# Tuning an antibody Fv against a Kribbella DUF2188 domain-containing protein

Target sequence: MSTPALSDKTPRRPAPGSDLARGVPAEFVETYYVDGAWHSRRHDSRVPFASGDDELDQIALGSQVARWNRLPHIIRTASGDIAEVLYVS

Starting Fv, with each chain numbered sequentially: VH: QVHLQQSGAELLRPGTSVKMSCKASGYDFTSRALGWTKQRPGHGLEWIGDIYPGKGDTNYNEKFKGKATLTADKSSSTAYMQFSSLTSEDSAIYYCARALSLNTMTSLFLYWGQGTSVTVSS VL: DIILTQDELSNPVTSGESVSISCRSSKSLKRSSGFDRLNWFLQRPGQSPQLLIYLGSILDSGVSDRFSGSGSGTDFTLEISRVKAEDVGVYYCQQIYSTPTTFGGGTKLEIK

Backbone model:
């Protein structure tokens, strides 16, 4: 897999302490919007595994990878806050 | 927990109008679109339109333009749908539903209200 | 408008069996670089619709993996394995490929 020359910026993180109050998992796949594109990334990778202009495609790709890896899927707002937590139960 | 609470059942006369509500909780009301659907017995589900409460942007099914008016009140986290010039064909259950997507006004509805029953009779 | 056609199931289903529900579209729902724009809902008696599958095959959060979606383009199938009493209701497909979004006429699942 090639490493694209992408921005390594992550979504804005939730305020300190808010993850604990909401019970955010330590391991996840996330989908977020940065610099005019949607990205899907595994929590332990600095780079997204998919990027594109279509929000629904990136949500779908994120959920697919999350399910294959038995991880929850988090969708974030542009500010980095958690908008949705989707479980692969 | 995301919840959509719709207003109660309505019994109305032909030619009048009705305004029903959908109160949202458990998420940022301005972050996603709310859609409205109509369900008549034997006719399945019909999309009426969507509203994005942040900017007030709307998108209507052409069949309901001029018939339905979608509005939202950010301060109460409540969306409204008004139907004008009621006929017996407007007798249905009306649902509000919240979209999954954030930036794109899509009609992929993840959470649904309980429905508002409207009956139009003389 | 895109027309979605769903067939009736011929007979009530025996609990524990598998069932397939079809949805055919008058136009391809496949995007050139993306997922098919087809969703599946279940409406149980007296309840609101519940999203089961979105974009052809993606299982919604909290939905049992006894449900799966397959197919592409114009022909789609919802598979339900080991059917349970809680699966009784009407199943709708929905396209979000073009405006207006439209729904199929529904397929009623009954258990004998």

All structures and binding changes here come from a computer model judging predicted interfaces, and none is measured.

## Variant 1

Problem: Can you tell whether heavy-chain Leu100→Asp + Leu110→Val improves or worsens predicted binding?

Solution: It worsens it greatly. In the starting design, Leu100 of CDR-H3 rests against target Ile59 and Glu84, while Leu110 grazes Glu84. The variant cannot be placed reliably on the target, so its contacts are unknown. An aspartate between a hydrophobic side chain and another acid is a plausible cause, though the mutations are not separated. The starting Fv remains the working design.

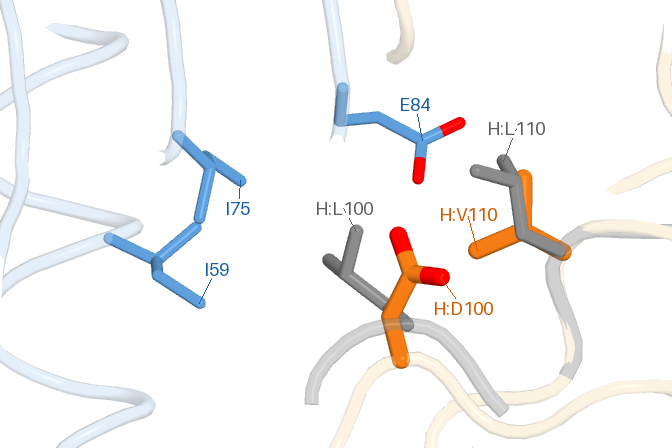
Heavy-chain Leu100→Asp + Leu110→Val laid onto the earlier pose near target Ile59, Ile75 and Glu84, with old side chains gray, new ones orange and target residues blue. The close-ups each come from a single predicted structure, whose polar contacts are dashed; the text goes by what most predictions agree on, which may be fewer bonds.

## Variant 2

Problem: Is heavy-chain Arg32→Thr predicted to make the association less stable?

Solution: Yes, far less stable, so it is dropped. Arg32 in CDR-H1 lies against target Ala83, hydrogen-bonds to its backbone and forms a salt bridge with Glu84. Threonine only brushes Ala83. Heavy-chain Arg98 picks up the backbone bond, but this apparently cannot replace a side chain long enough to engage both target residues.

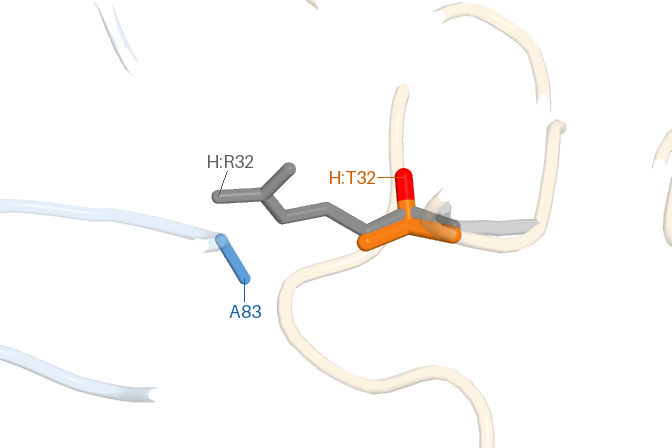
Heavy-chain Arg32→Thr near target Ala83, with the old binder laid onto the new pose.

## Variant 3

Problem: Hypothetically, would light-chain Tyr54→His + Ser61→Phe make the modelled binding worse or better?

Solution: Much worse, and neither mutation is kept. Framework Tyr54 hydrogen-bonds to target Ser63, whereas the shorter histidine only skims Ile59. Ser61 in CDR-L2 touches target Leu86 and bonds to the Tyr87 backbone; phenylalanine leans on both residues but has no hydroxyl. Each position loses a hydrogen bond, and either loss could contribute.

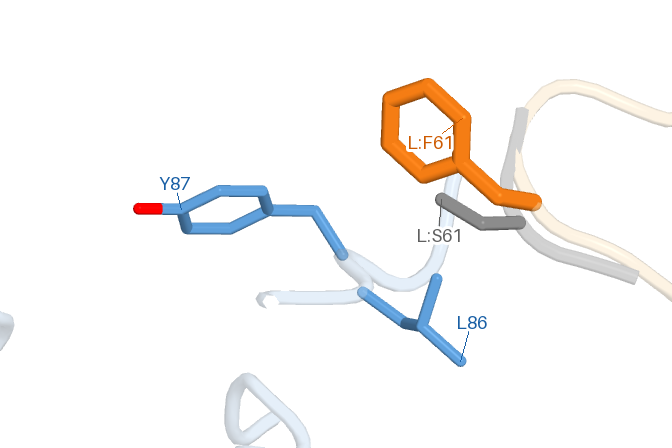
Light-chain Ser61→Phe beside target Leu86 and Tyr87.

## Variant 4

Problem: Does the heavy-chain Thr106→Asn + Leu108→Lys variant enhance predicted binding?

Solution: No, it reduces it and is set aside. In CDR-H3, Thr106 sits against target Leu56 and Leu108 lightly touches it. Neither replacement holds a lasting contact, and light-chain Tyr54 loses its bond to target Ser63. An amide and a charged amine are probably poor neighbours for this hydrophobic spot on the helix.

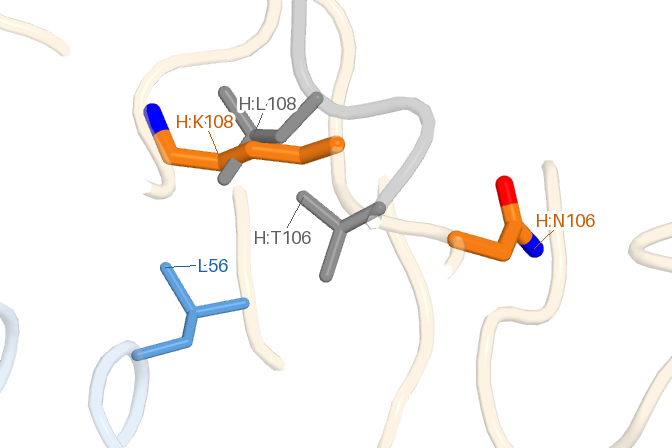
Heavy-chain Thr106→Asn + Leu108→Lys around target Leu56.

## Variant 5

Problem: Is heavy-chain Asn103→Arg + light-chain Gly34→Ser expected to bind the target worse?

Solution: No, better, and both mutations enter the working design. Asn103 in CDR-H3 contacts target Trp38 and bonds to Glu55 through its backbone. Arginine keeps both interactions and also reaches Tyr33; its long chain and flat, charged tip generally suit aromatic rings. In CDR-L1, Gly34 grazes target Asp57, while serine shows no consistent contact in this prediction. The added aromatic contact is an attractive explanation, but neither mutation is tested alone.

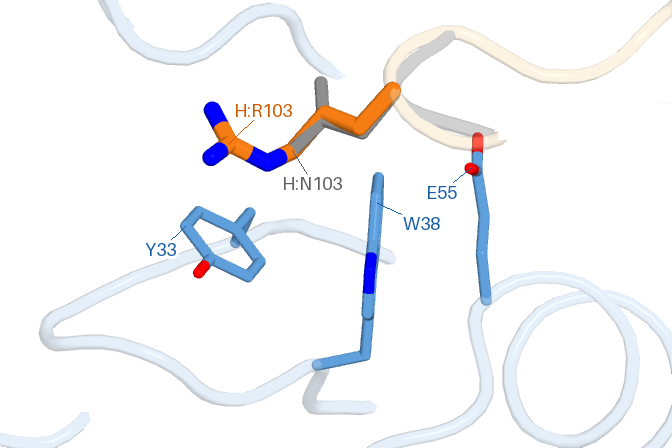
Heavy-chain Asn103→Arg with target Tyr33, Trp38 and Glu55.

## Variant 6

Problem: Can you tell whether light-chain Asp60→Ala improves or worsens modelled binding?

Solution: It improves it, so Ala60 joins the working design. Neither side chain at this CDR-L2 position contacts the target consistently. Nearby, light-chain Gly62 gains a backbone-to-backbone hydrogen bond with target Tyr87, while light-chain Leu59 leaves target Arg67. The effect seems indirect: removing the aspartate may let this stretch settle against the target's C-terminal tail.

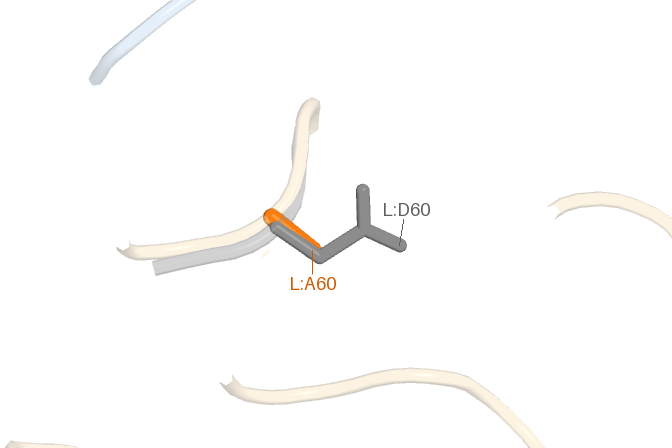
Light-chain Asp60→Ala, with no target residue close enough to draw.

## Variant 7

Problem: Is heavy-chain Arg32→Tyr + light-chain Ile58→Val predicted to destabilize the association?

Solution: No, stability is about the same, and the working design stands. Tyrosine gives up arginine's salt bridge and its bond to the target Ala83 backbone, yet still covers Ala83 and hydrogen-bonds to Glu84. Valine in CDR-L2 retains isoleucine's contacts with target Ala60 and Gln64. Set beside the threonine result, this suggests that reach and hydrogen bonding matter more than charge at heavy-chain position 32.

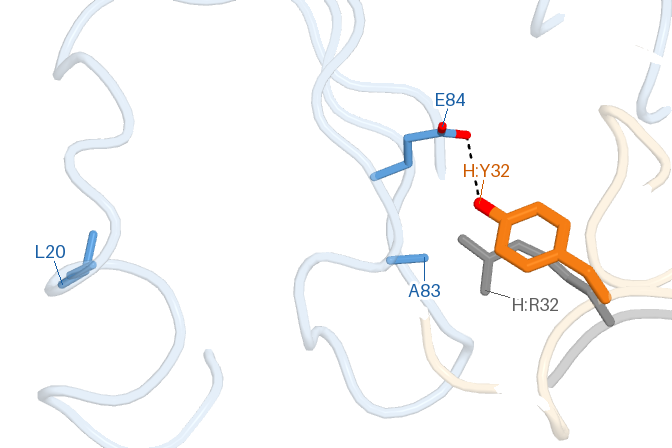
Heavy-chain Arg32→Tyr near target Leu20, Ala83 and Glu84.

## Variant 8

Problem: Would light-chain Arg37→Leu + Ser61→Gly make the predicted binding worse or better?

Solution: Far worse, so both are discarded. Arg37 in CDR-L1 forms salt bridges with target Asp54 and Asp57, while leucine merely brushes Leu56. Glycine loses serine's contact with target Leu86 and its bond to the Tyr87 backbone. Light-chain Phe35 also sheds much of its hold on the helix. Light-chain Arg31 pairs with target Asp54 instead, apparently too little to offset the combined losses.

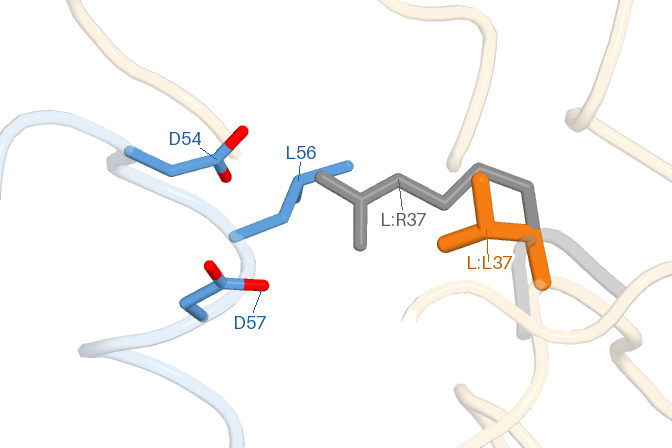
Light-chain Arg37→Leu near target Asp54, Leu56 and Asp57.

## Variant 9

Problem: Does the heavy-chain Ser31→Ile variant enhance computed binding?

Solution: No, binding is essentially unaltered, and serine stays. Ser31 in CDR-H1 has no regular target partner, and isoleucine just reaches target Thr77 and Ala83. Such glancing contact probably buries too little hydrophobic surface to help.

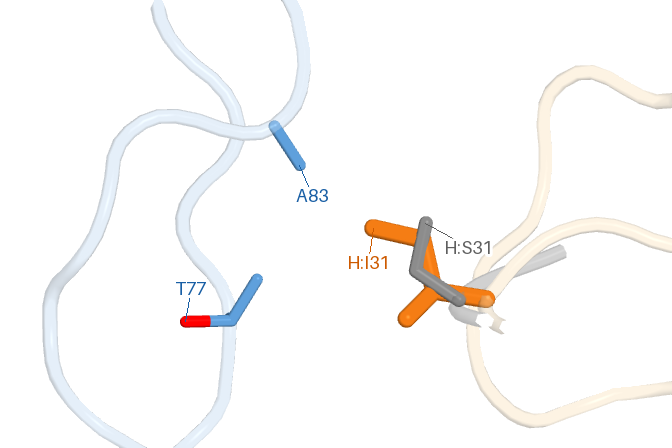
Heavy-chain Ser31→Ile near target Thr77 and Ala83.

## Variant 10

Problem: Is the heavy-chain Asp28→Thr variant expected to bind worse?

Solution: No, about equally, and it is not adopted. Neither residue at this CDR-H1 position engages the target steadily, and no other contacts change. The negative charge here appears to matter little.

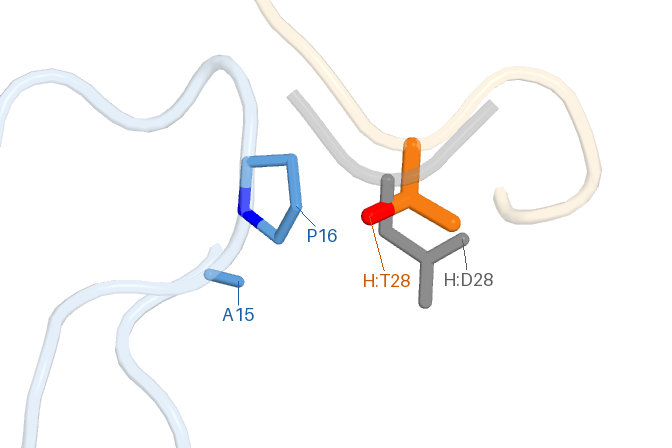
Heavy-chain Asp28→Thr with target Ala15 and Pro16.

## Variant 11

Problem: Can you tell whether heavy-chain Ala99→Pro improves or worsens predicted binding?

Solution: Neither; it looks neutral, so alanine remains. Both residues lack a stable target contact at the base of CDR-H3. Heavy-chain Leu100 gains contact with target Leu86 while heavy-chain Arg32 rests less on Ala83. The loop seems to accommodate proline's restricted backbone without profiting from it.

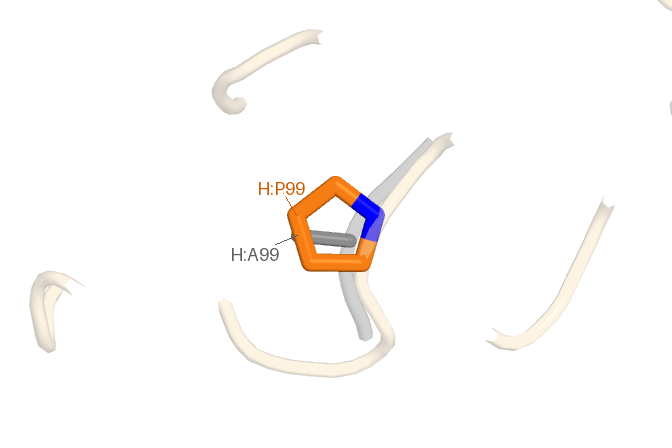
Heavy-chain Ala99→Pro, with no target residue near enough to show.

## Variant 12

Problem: Does heavy-chain Leu100→Trp make the modelled association less stable?

Solution: Yes, it becomes less stable, and leucine is retained. In the working design, Leu100 nestles against target Ile59 and Ile75. Tryptophan touches both and adds Leu86, but light-chain Gly62 loses its bond to target Tyr87, and heavy-chain Arg32 no longer rests on Ala83. The large ring may push its surroundings out of position, so touching more residues need not mean a better fit.

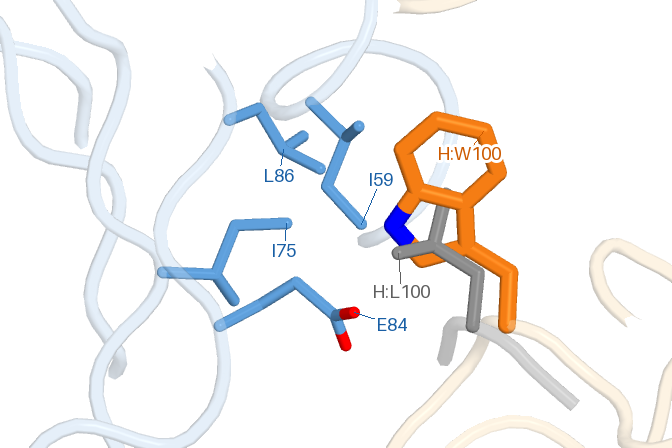
Heavy-chain Leu100→Trp among target Ile59, Ile75, Glu84 and Leu86.

## Variant 13

Problem: Hypothetically, would heavy-chain Arg32→Tyr + Thr106→Ser make computed binding worse or better?

Solution: Neither, so the working design is unchanged. Tyrosine again lacks the salt bridge, but here hydrogen-bonds to both target Glu84 and the Ala83 backbone. Serine, without threonine's methyl group, only grazes target Leu56. The result supports the idea that a long, neutral hydrogen-bond donor can stand in for Arg32.

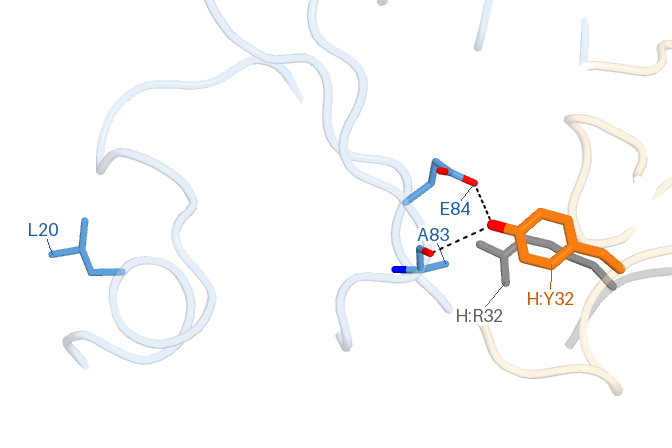
Heavy-chain Arg32→Tyr beside target Leu20, Ala83 and Glu84.

## Variant 14

Problem: Does heavy-chain Ser31→Ile + light-chain Ser33→Gly enhance predicted binding?

Solution: No, it stays about level, and neither is carried forward. Neither serine has a persistent target contact. Isoleucine again skims target Thr77 and Ala83, and glycine in CDR-L1 just touches Asp57. Both positions seem too peripheral for these mutations to count.

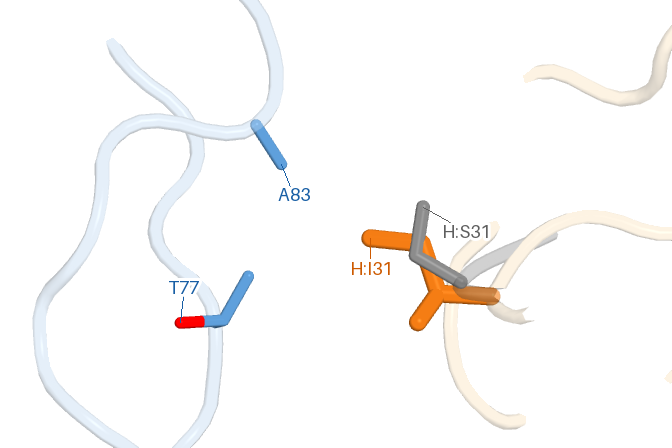
Heavy-chain Ser31→Ile next to target Thr77 and Ala83.

## Variant 15

Problem: Is heavy-chain Thr106→Ser on its own expected to bind worse?

Solution: No, about equally, and threonine stays. Contact with target Leu56 thins, while heavy-chain Thr104 settles against target Glu55 and heavy-chain Tyr111 bonds to Glu84. Threonine's methyl group thus looks dispensable. The loss in variant 4 more likely reflects the asparagine or lysine introduced there.

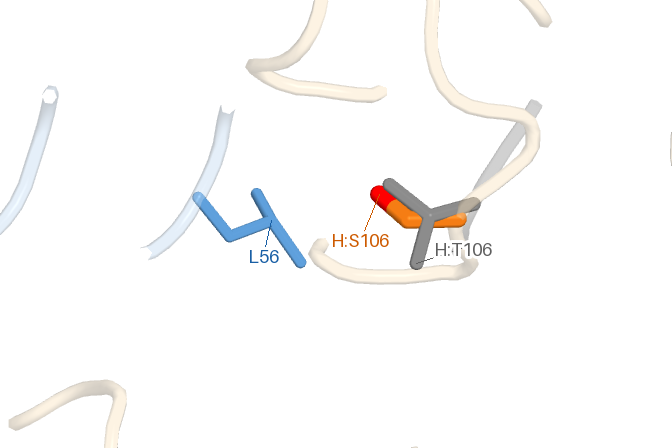
Heavy-chain Thr106→Ser beside target Leu56.

## Variant 16

Problem: Can you tell whether heavy-chain Arg98→Asn + Arg103→Leu improves or worsens modelled binding?

Solution: It worsens it, so both CDR-H3 arginines remain. Arg98 forms a salt bridge with target Glu84, which asparagine does not engage. Leu103 preserves the contacts with target Tyr33 and Trp38 and the backbone bond to Glu55. The missing salt bridge is the clearest suspect, although leucine may suit the rings less well, and light-chain Gly62 also loses its bond to target Tyr87.

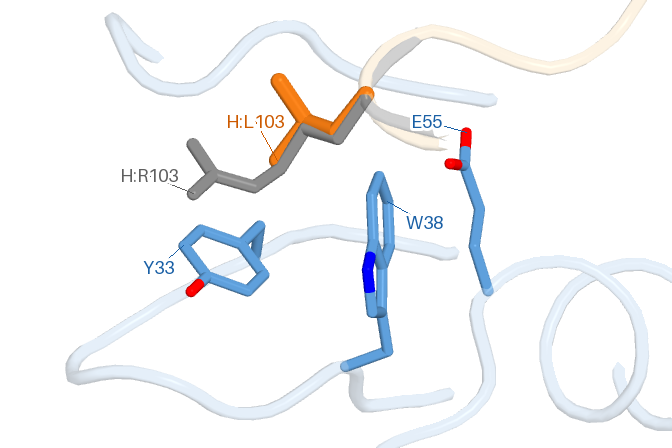
Heavy-chain Arg103→Leu with target Tyr33, Trp38 and Glu55.

## Variant 17

Problem: Is heavy-chain Arg32→Glu + Leu102→Ile predicted to make the association less stable?

Solution: Yes, much less stable, and the pair is rejected. Glutamate loses arginine's bonds to target Ala83 and Glu84, and its charge should repel the latter. Leu102 in CDR-H3 contacts target Trp38 and Ala83 and bonds to Glu55 through its backbone. Isoleucine keeps Trp38 but shifts toward Ile59 and Ile75, and both it and heavy-chain Thr104 lose their backbone bonds to Glu55. Branching close to the backbone may distort the loop, though the charge reversal could explain much of the drop.

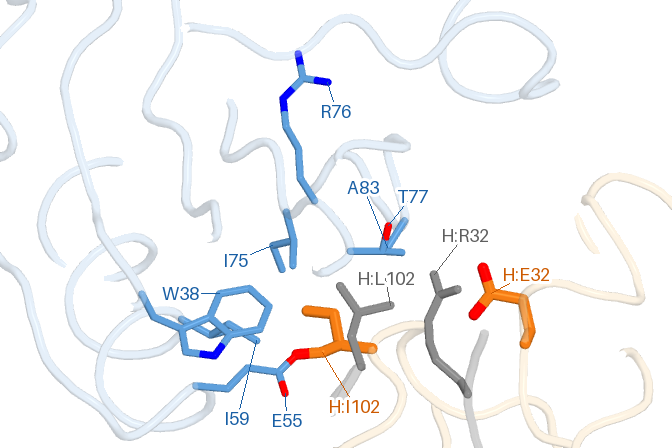
Heavy-chain Arg32→Glu + Leu102→Ile among target Trp38, Glu55, Ile59, Ile75 and Ala83.

## Variant 18

Problem: Would heavy-chain Thr106→Ser + light-chain Ser61→Thr make predicted binding worse or better?

Solution: Neither better nor worse, so the working design stands. Ser106 again loosens the contact with target Leu56. Thr61 keeps serine's contact with target Leu86 and its bond to the Tyr87 backbone. Unlike phenylalanine and glycine, threonine preserves a small hydroxyl-bearing side chain, which probably explains why it is tolerated.

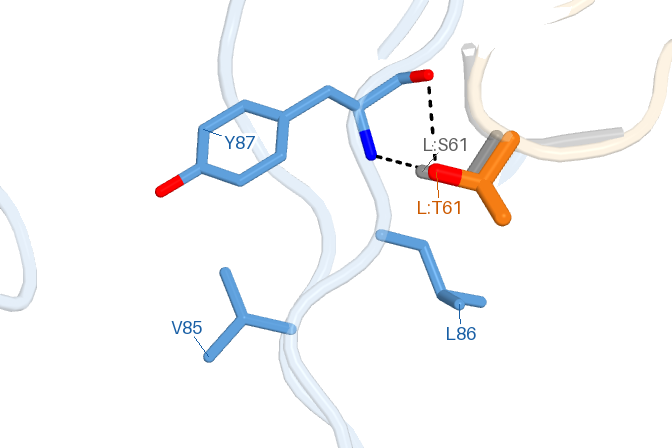
Light-chain Ser61→Thr along target Val85, Leu86 and Tyr87.

## The resulting design

The best design overall is variant 6, carrying heavy-chain Asn103→Arg + light-chain Gly34→Ser + light-chain Asp60→Ala. It is predicted to bind far better than the starting Fv, and its interface is modelled with confidence. In this complex, light-chain Ser34 does hydrogen-bond to target Asp57, and the light-chain Val63 backbone bonds to target Ser89.

Final sequence: VH: QVHLQQSGAELLRPGTSVKMSCKASGYDFTSRALGWTKQRPGHGLEWIGDIYPGKGDTNYNEKFKGKATLTADKSSSTAYMQFSSLTSEDSAIYYCARALSLRTMTSLFLYWGQGTSVTVSS VL: DIILTQDELSNPVTSGESVSISCRSSKSLKRSSSFDRLNWFLQRPGQSPQLLIYLGSILASGVSDRFSGSGSGTDFTLEISRVKAEDVGVYYCQQIYSTPTTFGGGTKLEIK

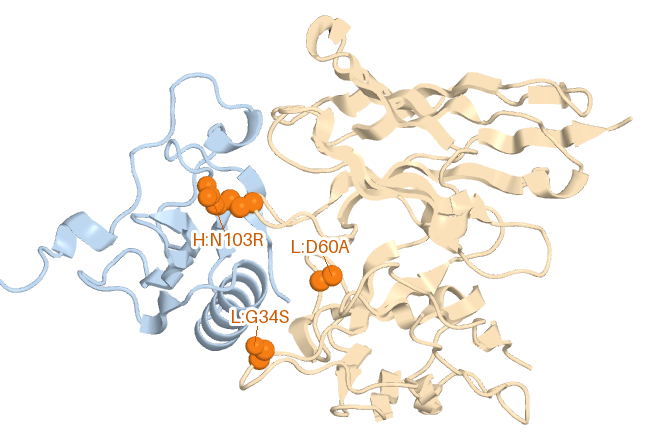
The whole final complex, with the target pale blue, the binder pale orange and side chains that differ from the start as orange spheres.

## What this target wants

The predictions favor complementary partners for the target's acids. Glu84 pairs with heavy-chain Arg98 and a long hydrogen-bond donor, arginine or tyrosine, at heavy-chain position 32. Target Asp54 and Asp57 pair with light-chain Arg37, while Glu55 takes backbone hydrogen bonds from heavy-chain residues 102 to 104.

On the nonpolar surfaces, the models favor heavy-chain Leu100 against target Ile59 and Ile75, heavy-chain Leu102 and Arg103 at Trp38, and a small threonine or serine at heavy-chain position 106 near Leu56. Along the target helix, light-chain Phe35 and an isoleucine or valine at light-chain position 58 supply nonpolar contact, and light-chain Tyr54 bonds to Ser63. At the target's tail, the preference is for serine or threonine at light-chain position 61, with alanine rather than aspartate just before it.

The predictions argue against threonine at heavy-chain position 32 and tryptophan at heavy-chain position 100. With less certainty, since these mutations come in pairs, they also disfavor acids near target Glu84, asparagine and lysine beside target Leu56, isoleucine at heavy-chain position 102, and removing the salt-bridging arginines or the hydroxyls at light-chain positions 54 and 61.